User: How does this starting minibinder sit on its target, an RNA polymerase sequence from Micrococcales that may be a single domain?

Target: MVVETFTRFYRRYYRLMLTVAEQRVGGFSDAEDIVAEAFRISWVRYHDGEELTLPWLYQVLRNVIGNEYRRVNRADQFAAATAPLTLGHILGPETADAAEVREVIRSLPLEDRELLYMAYWEDLSGDEIAAILGVRPGTVRVRLLRARRKVGSLLDSNSAAQRTEANHGRD

Starting design: MTEEQKSLKESAERFRELAEKYLRLEAASESDRRRRKYRFLAMIYEALYELYAEDLDDSIAAE

A model of the two together, with the target as the first chain:
């Protein structure tokens, strides 16, 4: 068993966490401050004698981002729209196709939703996702393919239903 | 072409058009938050287009 020191853990994952934070905060907060808070929490865990892992650190970072988003939105009623990952209704009229994607993604198992967000919102590589999830990169590729097929299948089913409803409403 | 192939083509072209729409909306947006949302939608639709286009090509080659 090799226990990773805090310094080695910080050096290994700092840039990955900064990449995630920069993509997620999108300018509403300082990504470096977000990452600093996540590693401050990691320091406390390390001193409590607990093991530090990348999956745990990623979850801490997500929680810190979520807390900051809620703080900023409480201070601005127009920005009281939902978190970035609750798509589609933040601003004015949402197109029907954007609303459809939002509902399809919301209907997926948590694991599939998280993969789609890692790949397409956070713009992480397959290798980075594999490290975060503790799986092989080939497993990420297979799971992403499956998640995309689920989205495509559900969108096709919705389109077929919409065409049927439109035909019935043509009186 | 078969009915399945026609359906794949129709879906692929729809996804391509949606990807292009959201790329245009991203490029035109003044809000960082809106740009990020539109980029996400564009990337989802582009991935779906590529998947369906590959399925169509595989189906045609199998004939």
């Amino acid at each position: 068993m090799v226990v990773e020191t805090f310094t080695r853990f910080y050096r290994r994952y700092y840039r990955l966490m900064l990449t995630v934070a920069e993509q997620r905060v999108g300018g509403f907060s300082d990504a470096e401050d977000i990452v600093a808070e996540a590693f401050r929490i990691s320091w406390v865990r390390y001193h409590d004698g607990e093991e530090l892992t990348l999956p745990w650190l990623y979850q801490v970072l997500r929680n810190v981002i979520g807390n900051e988003y809620r703080r900023v939105n409480r201070a601005d009623q127009f920005a009281a729209a939902t978190a970035p990952l609750t798509l589609g209704h933040i601003l004015g009229p949402e197109t029907a196709d954007a609303a459809e994607v939002r509902e399809v993604i919301r209907s997926l198992p948590l694991e599939d939703r998280e993969l789609l967000y890692m790949a397409y919102w956070e713009d992480l590589s397959g290798d980075e996702i594999a490290a975060i999830l503790g799986v092989r990169p080939g497993t990420v590729r297979v799971r992403l393919l499956r998640a995309r097929r689920k989205v495509g299948s559900l969108l096709d089913s919705n389109s077929a239903a919409q065409r049927t409803e439109a035909n019935h409403g043509r009186d | 072409m078969t009915e399945e192939q026609k359906s794949l083509k129709e879906s692929a072209e729809r996804f391509r058009e949606l990807a292009e729409k959201y790329l245009r909306l991203e490029a035109a947006s003044e809000s960082d938050r809106r740009r990020r949302k539109y980029r996400f939608l564009a990337m989802i639709y582009e991935a779906l287009y590529e998947l369906y286009a590959e399925d169509l090509d595989d189906s045609i080659a199998a004939e």

Expert: The structures and binding outcomes here all come from computation, with nothing measured in an experiment. The 63-residue binder lays two helices against a mostly helical site. On its second helix, Phe40 nestles among target Leu87, Ile105, Tyr117, Tyr120 and Trp121, while Met43, Ile44 and Ala47 gather around target Tyr120. Further along, Leu48, Leu51, Tyr52 and Asp55 follow the target helix from Arg148 to Asp156. The binder's first helix brings Leu18, Lys21 and Tyr22 to target Asp97.

User: What happens in the first step, when binder Tyr45 goes to Asn?

Expert: The mutation is predicted to be very harmful, so the starting design stays. Tyr45, on the second helix, rests against target Val101 and hydrogen bonds to the backbone of target Asp97. Asn is probably too short to do both, though the mutant cannot be placed reliably enough to read its contacts.

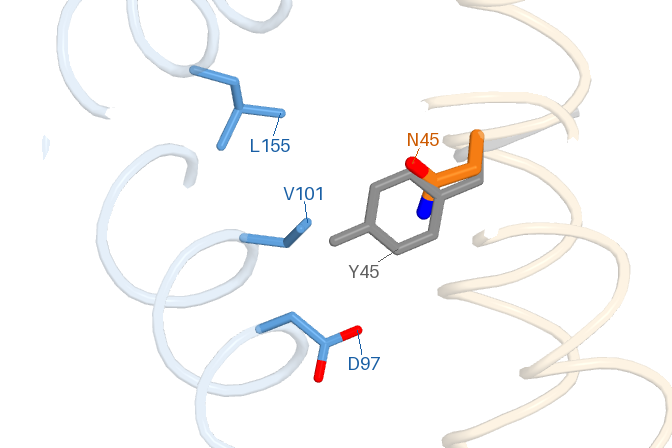
Binder Tyr45 to Asn, with the old side chain gray, the new one orange, and target Asp97, Val101 and Leu155 blue. Dashes in these pictures mark polar contacts in a single prediction; only those that persist from model to model count as bonds in the text.

User: What about Met43 to Tyr together with Leu48 to Tyr?

Expert: The calculation strongly disfavors the pair, and it is dropped. Met43 lies against target Tyr120, and Leu48 against target Arg148 and Gly152. Two bulky rings may crowd these spots, but no trustworthy arrangement emerges, and neither mutation can be blamed alone.

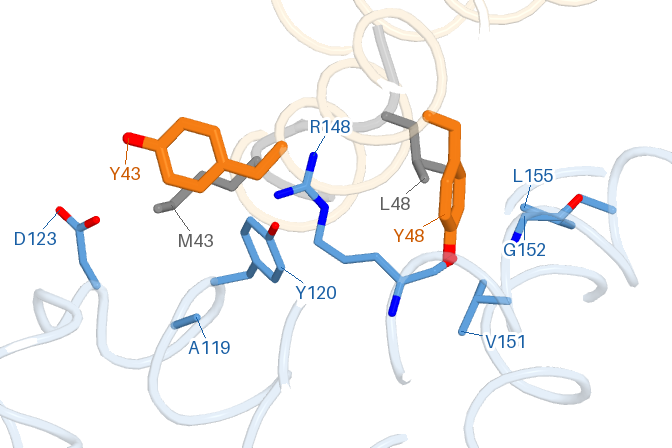
Binder Met43 to Tyr and Leu48 to Tyr, with target Tyr120, Arg148 and Gly152.

User: And Arg36 to Tyr?

Expert: This is predicted to destabilize the complex, so Arg stays. From the second helix, Arg36 hydrogen bonds to both the backbone and side chain of target Gln23. Tyr preserves the packing against target Gln23 and Trp121 but loses those bonds, suggesting that packing alone is insufficient here.

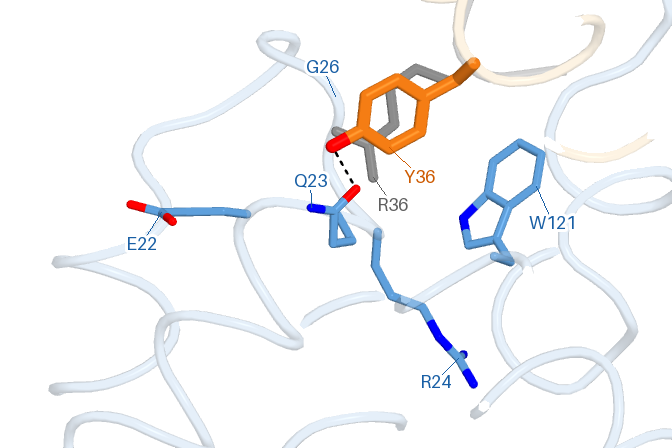
Binder Arg36 to Tyr, with target Gln23 and Trp121.

User: How does Lys37 to Glu fare?

Expert: It is predicted to be helpful and becomes part of the best design so far. Lys37 only grazes target Trp121, whereas Glu settles against it and against Ile90 and Leu91 in a target loop. Even a charged side chain has carbons that can pack, and the closer fit may explain the gain.

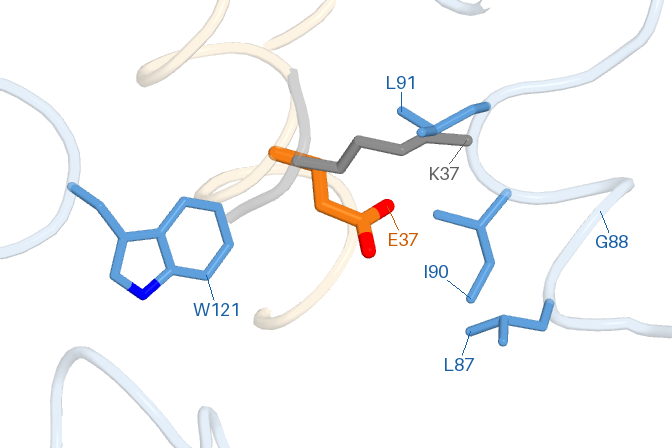
Binder Lys37 to Glu, with target Ile90, Leu91 and Trp121.

User: With Glu37 in place, what do Arg14 to Leu and Tyr38 to Phe do?

Expert: Together they are predicted to be harmless, but offer no gain and are not kept. On the first helix, Arg14's hydrogen bond to target Ser159 gives way to a faint touch from Leu, so that bond seems dispensable. Neither ring at binder position 38 has a lasting target contact.

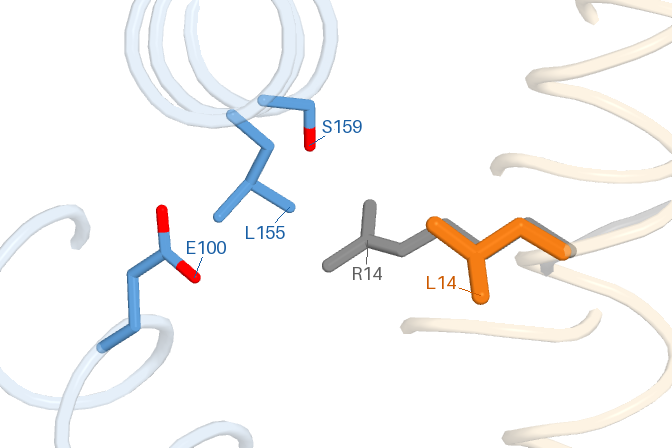
Binder Arg14 to Leu, with target Glu100, Leu155 and Ser159.

User: What about Arg34 to Glu with Met43 to Leu?

Expert: The calculation is indifferent, and the best design so far stands. Neither Arg nor Glu at binder position 34 steadily engages the target. Leu43 leans on target Tyr120 as Met does, consistent with one medium-sized hydrophobic side chain standing in for another.

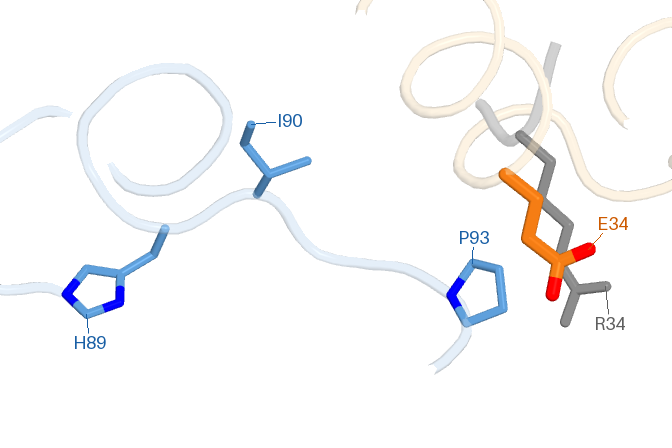
Binder Arg34 to Glu, with target His89, Ile90 and Pro93.

User: What if Arg36 goes to Gln?

Expert: That is predicted to be harmless, though it is not carried forward. Gln gives up Arg's contacts with target Glu22 and Gly26, but still hydrogen bonds to target Gln23 and lies against Trp121. Set beside the Tyr result, this suggests that polar bonding matters more here than positive charge.

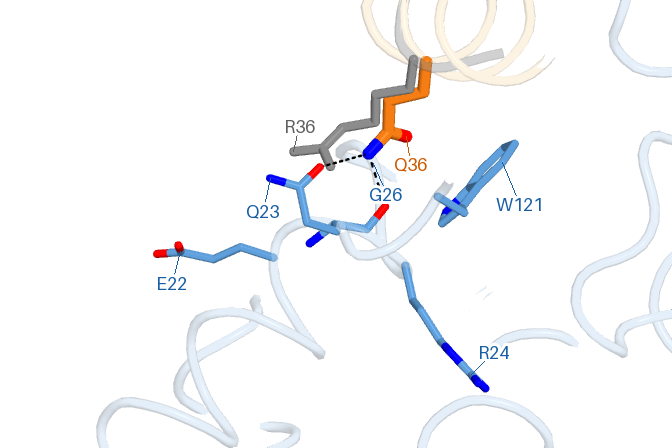
Binder Arg36 to Gln, with target Glu22, Gln23, Gly26 and Trp121.

User: How about Arg34 to Leu plus Tyr49 to Ser?

Expert: This step is favored by the calculation, and both mutations join Glu37 in the best design so far. Leu34 brushes target Leu91 and Gly92, where Arg has no steady partner. Binder position 49 has no lasting target contact either way, and binder Leu48 loses a contact with target Val151. These small shifts do not explain the gain, and neither mutation can take sole credit.

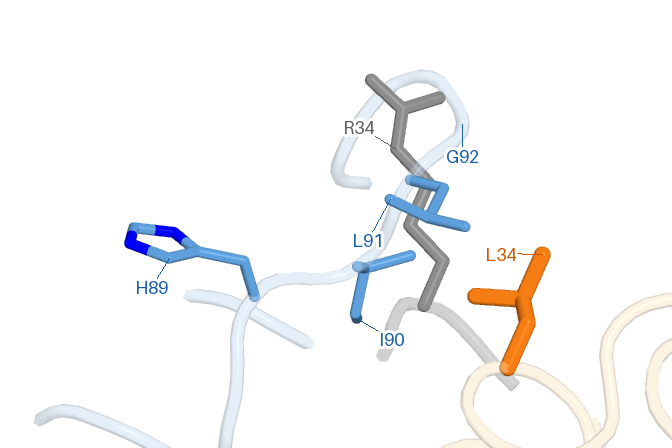
Binder Arg34 to Leu, with target Ile90, Leu91 and Gly92.

User: From there, what does Leu34 to Lys do?

Expert: It is predicted to be harmful, so Leu remains. A light touch on target Leu91 and Gly92 becomes a light touch on Ile90, while binder Arg36 gains packing against target Gln23. This largely nonpolar stretch of loop may suit Leu better, but such faint contacts are thin evidence.

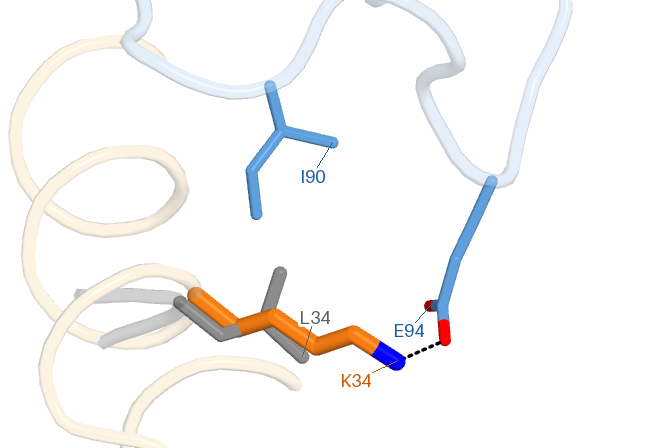
Binder Leu34 to Lys, with the old binder overlaid on the new pose beside target Ile90 and Glu94.

User: And Ile44 to Leu with Ala47 to Asp?

Expert: Predicted stability is about the same, and neither is adopted. Both positions stay against target Tyr120, with Asp47 adding a hydrogen bond to it. Binder Leu51 also picks up target Leu145, yet the extra contacts bring no net benefit.

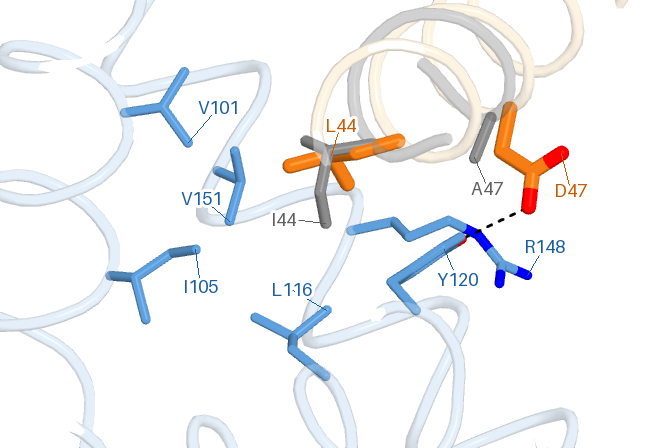
Binder Ile44 to Leu and Ala47 to Asp, with target Ile105, Tyr120 and Arg148.

User: What if Ala47 to Asp comes with Glu50 to Asp?

Expert: The calculation has no preference, so the design is unchanged. Asp47 again hydrogen bonds to target Tyr120, and binder Leu51 reaches target Leu145, while position 50 has no steady partner before or after. Binder Glu37 trades its packing against target Ile90 for a salt bridge with target Arg102.

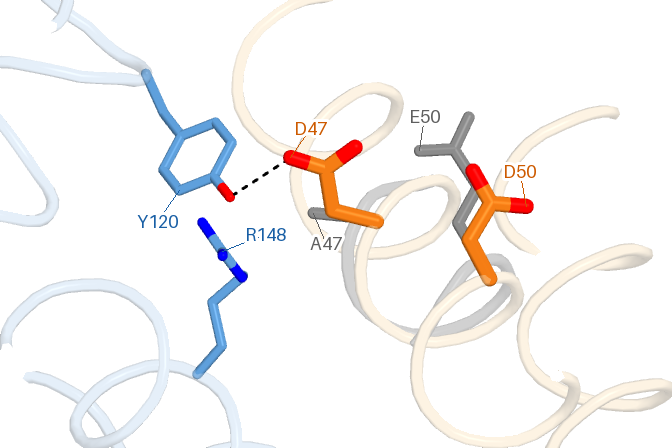
Binder Ala47 to Asp and Glu50 to Asp, with target Tyr120 and Arg148.

User: On the first helix, what comes of Phe15 to His and Leu18 to Arg?

Expert: They are predicted to destabilize the complex greatly and are discarded. Phe15 sits against target Leu155 and Leu18 against target Asp97, whereas His only skims target Asp156 and Arg hardly reaches Asp97. Binder Ser11 also loses its hydrogen bond to target Asp156, and binder Tyr52 its packing against target Gly152 and Asp156. The hydrophobic pair may brace the neighboring interface, although their separate roles are unresolved.

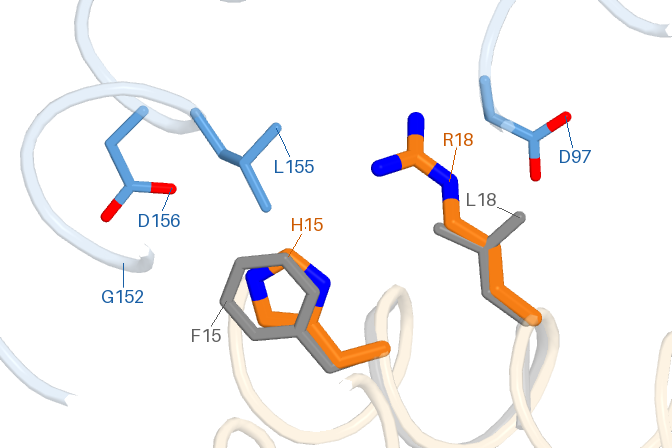
Binder Phe15 to His and Leu18 to Arg, with target Asp97, Leu155 and Asp156.

User: What about combining Leu34 to Lys with Ala47 to Asp?

Expert: The combination is predicted to be harmless, without displacing the best design so far. Lys34 grazes target Ile90 in place of Leu91 and Gly92, Asp47 bonds to target Tyr120, and binder Leu51 meets target Leu145. Since Lys34 alone is disfavored, Asp47 may offset its cost.

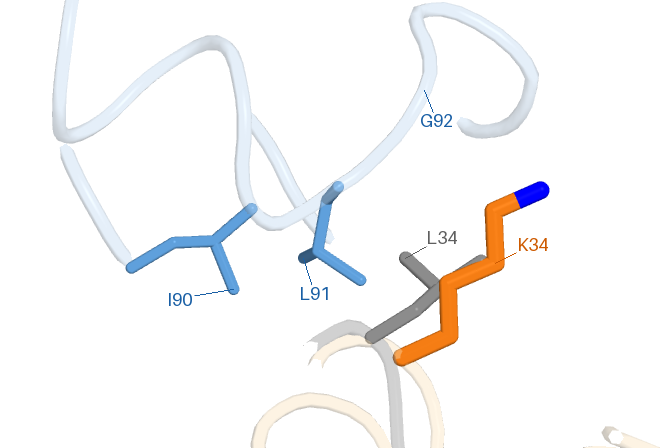
Binder Leu34 to Lys, with target Ile90, Leu91 and Gly92.

User: How do Arg36 to Phe and Met43 to Leu fare?

Expert: They are heavily disfavored by the calculation and left behind. In the best design so far, Arg36 forms a salt bridge with target Glu22 and lies along target Thr19 and Trp121. Phe replaces all that with packing against target Gln23. Leu43 retains target Tyr120 and is tolerated in an earlier pair, so Phe is the likelier cause, though this step does not isolate it.

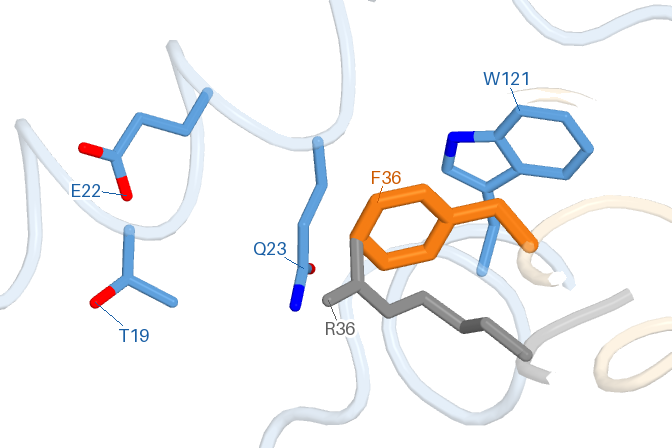
Binder Arg36 to Phe, with target Thr19, Glu22, Gln23 and Trp121.

User: What does Ala47 to Asp do by itself?

Expert: It is predicted to be neutral, and Ala stays. The hydrogen bond to target Tyr120 appears again, as does binder Leu51's contact with target Leu145. The cost of drawing a carboxylate partly out of water may cancel what those contacts offer.

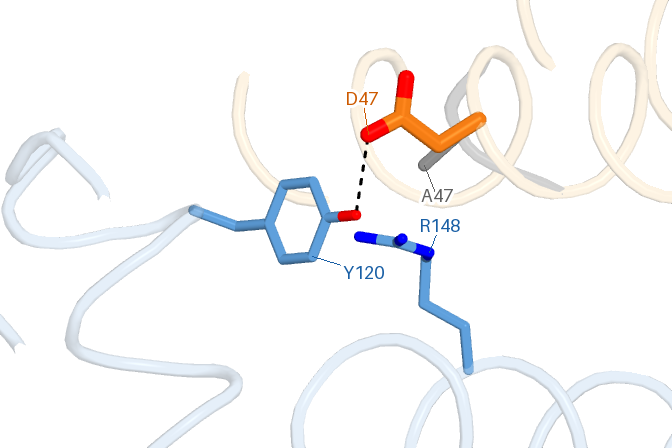
Binder Ala47 to Asp, with target Tyr120 and Arg148.

User: And Ser31 to Val with Arg36 to Asn?

Expert: This pair is predicted to be harmful and is not kept. Position 31, in a binder loop, has no steady target contact in either form. Asn36 holds on to target Trp121 but loses Thr19 and the Glu22 salt bridge, while binder Glu37 swaps target Ile90 for a salt bridge with Arg102. Asn may be too short for the polar bonds that Arg and Gln make, though Val31 could also contribute.

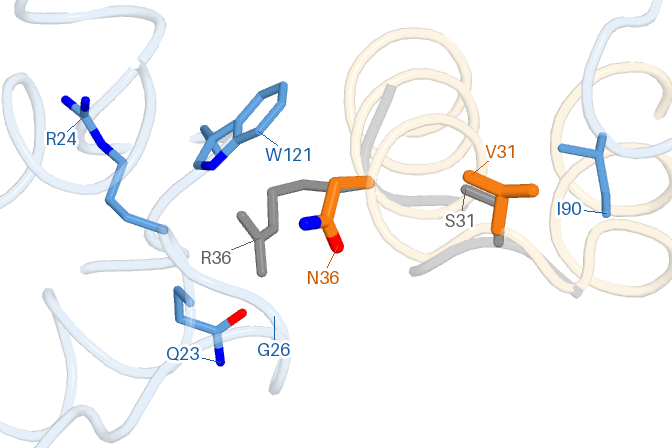
Binder Ser31 to Val and Arg36 to Asn, with the old binder overlaid on the new pose beside target Gln23, Ile90 and Trp121.

User: What happens when Glu37 goes to Asn?

Expert: The calculation disfavors it, so Glu is retained. Both side chains rest against target Ile90 and Trp121, and binder Arg14 even gains a hydrogen bond to target Ser159, so the contacts do not explain the loss. With both Lys and Asn behind Glu, its negative charge or particular length may matter.

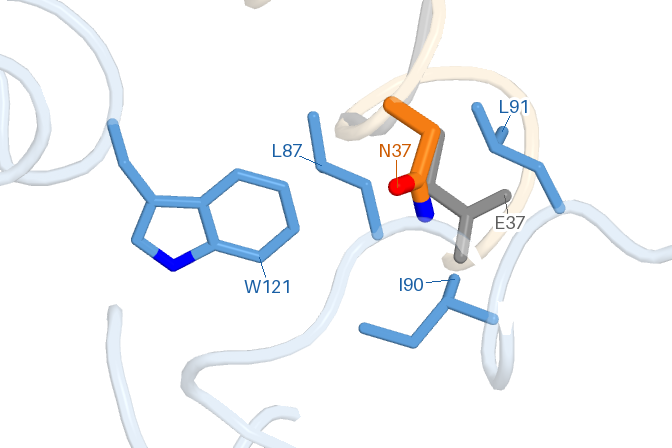
Binder Glu37 to Asn, with the old binder overlaid on the new pose beside target Ile90, Leu91 and Trp121.

User: Which design comes out best overall?

Expert: The one carrying Arg34 to Leu, Lys37 to Glu and Tyr49 to Ser. The calculation strongly favors it over the start and models its interface with confidence.

Final design: MTEEQKSLKESAERFRELAEKYLRLEAASESDRLRREYRFLAMIYEALSELYAEDLDDSIAAE

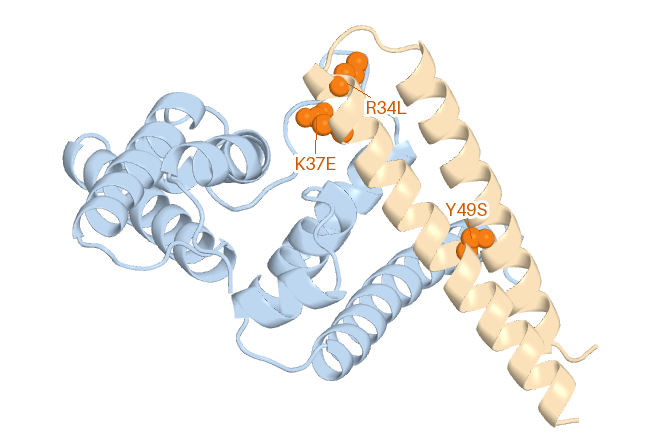
The whole final complex, with the target pale blue, the binder pale orange, and binder Leu34, Glu37 and Ser49 as orange spheres.

User: What does this target want from a binder?

Expert: The predictions favor a hydrophobic helical face with polar contacts around it. Binder Phe40 fits among target Ile105, Tyr117, Tyr120 and Trp121, and binder Leu41 against target Ala98 and Val101, though neither is varied here. Binder position 45 favors Tyr, which both packs and hydrogen bonds. The hydrophobic pairs Phe15 with Leu18 and Met43 with Leu48 appear worth keeping, while Leu at 43 or 44 and Asp at 47 are tolerated beside target Tyr120.

At binder position 36, the predictions favor a long polar side chain, Arg or Gln, that reaches target Glu22 or Gln23. They prefer Glu at 37, and Leu34 together with Ser49. The modelled interface also pairs binder Lys21, Arg39 and Asp55 with target Asp97, Asp123 and Arg149 respectively, with hydrogen bonds from binder Tyr22 and Tyr52, all untested by mutation.

The predictions argue against Asn at binder position 37 or 45, Tyr at both 43 and 48, His15 with Arg18, and Lys34 on its own. At 36, they suggest avoiding rings and short side chains, which keep some packing but give up the polar bonds.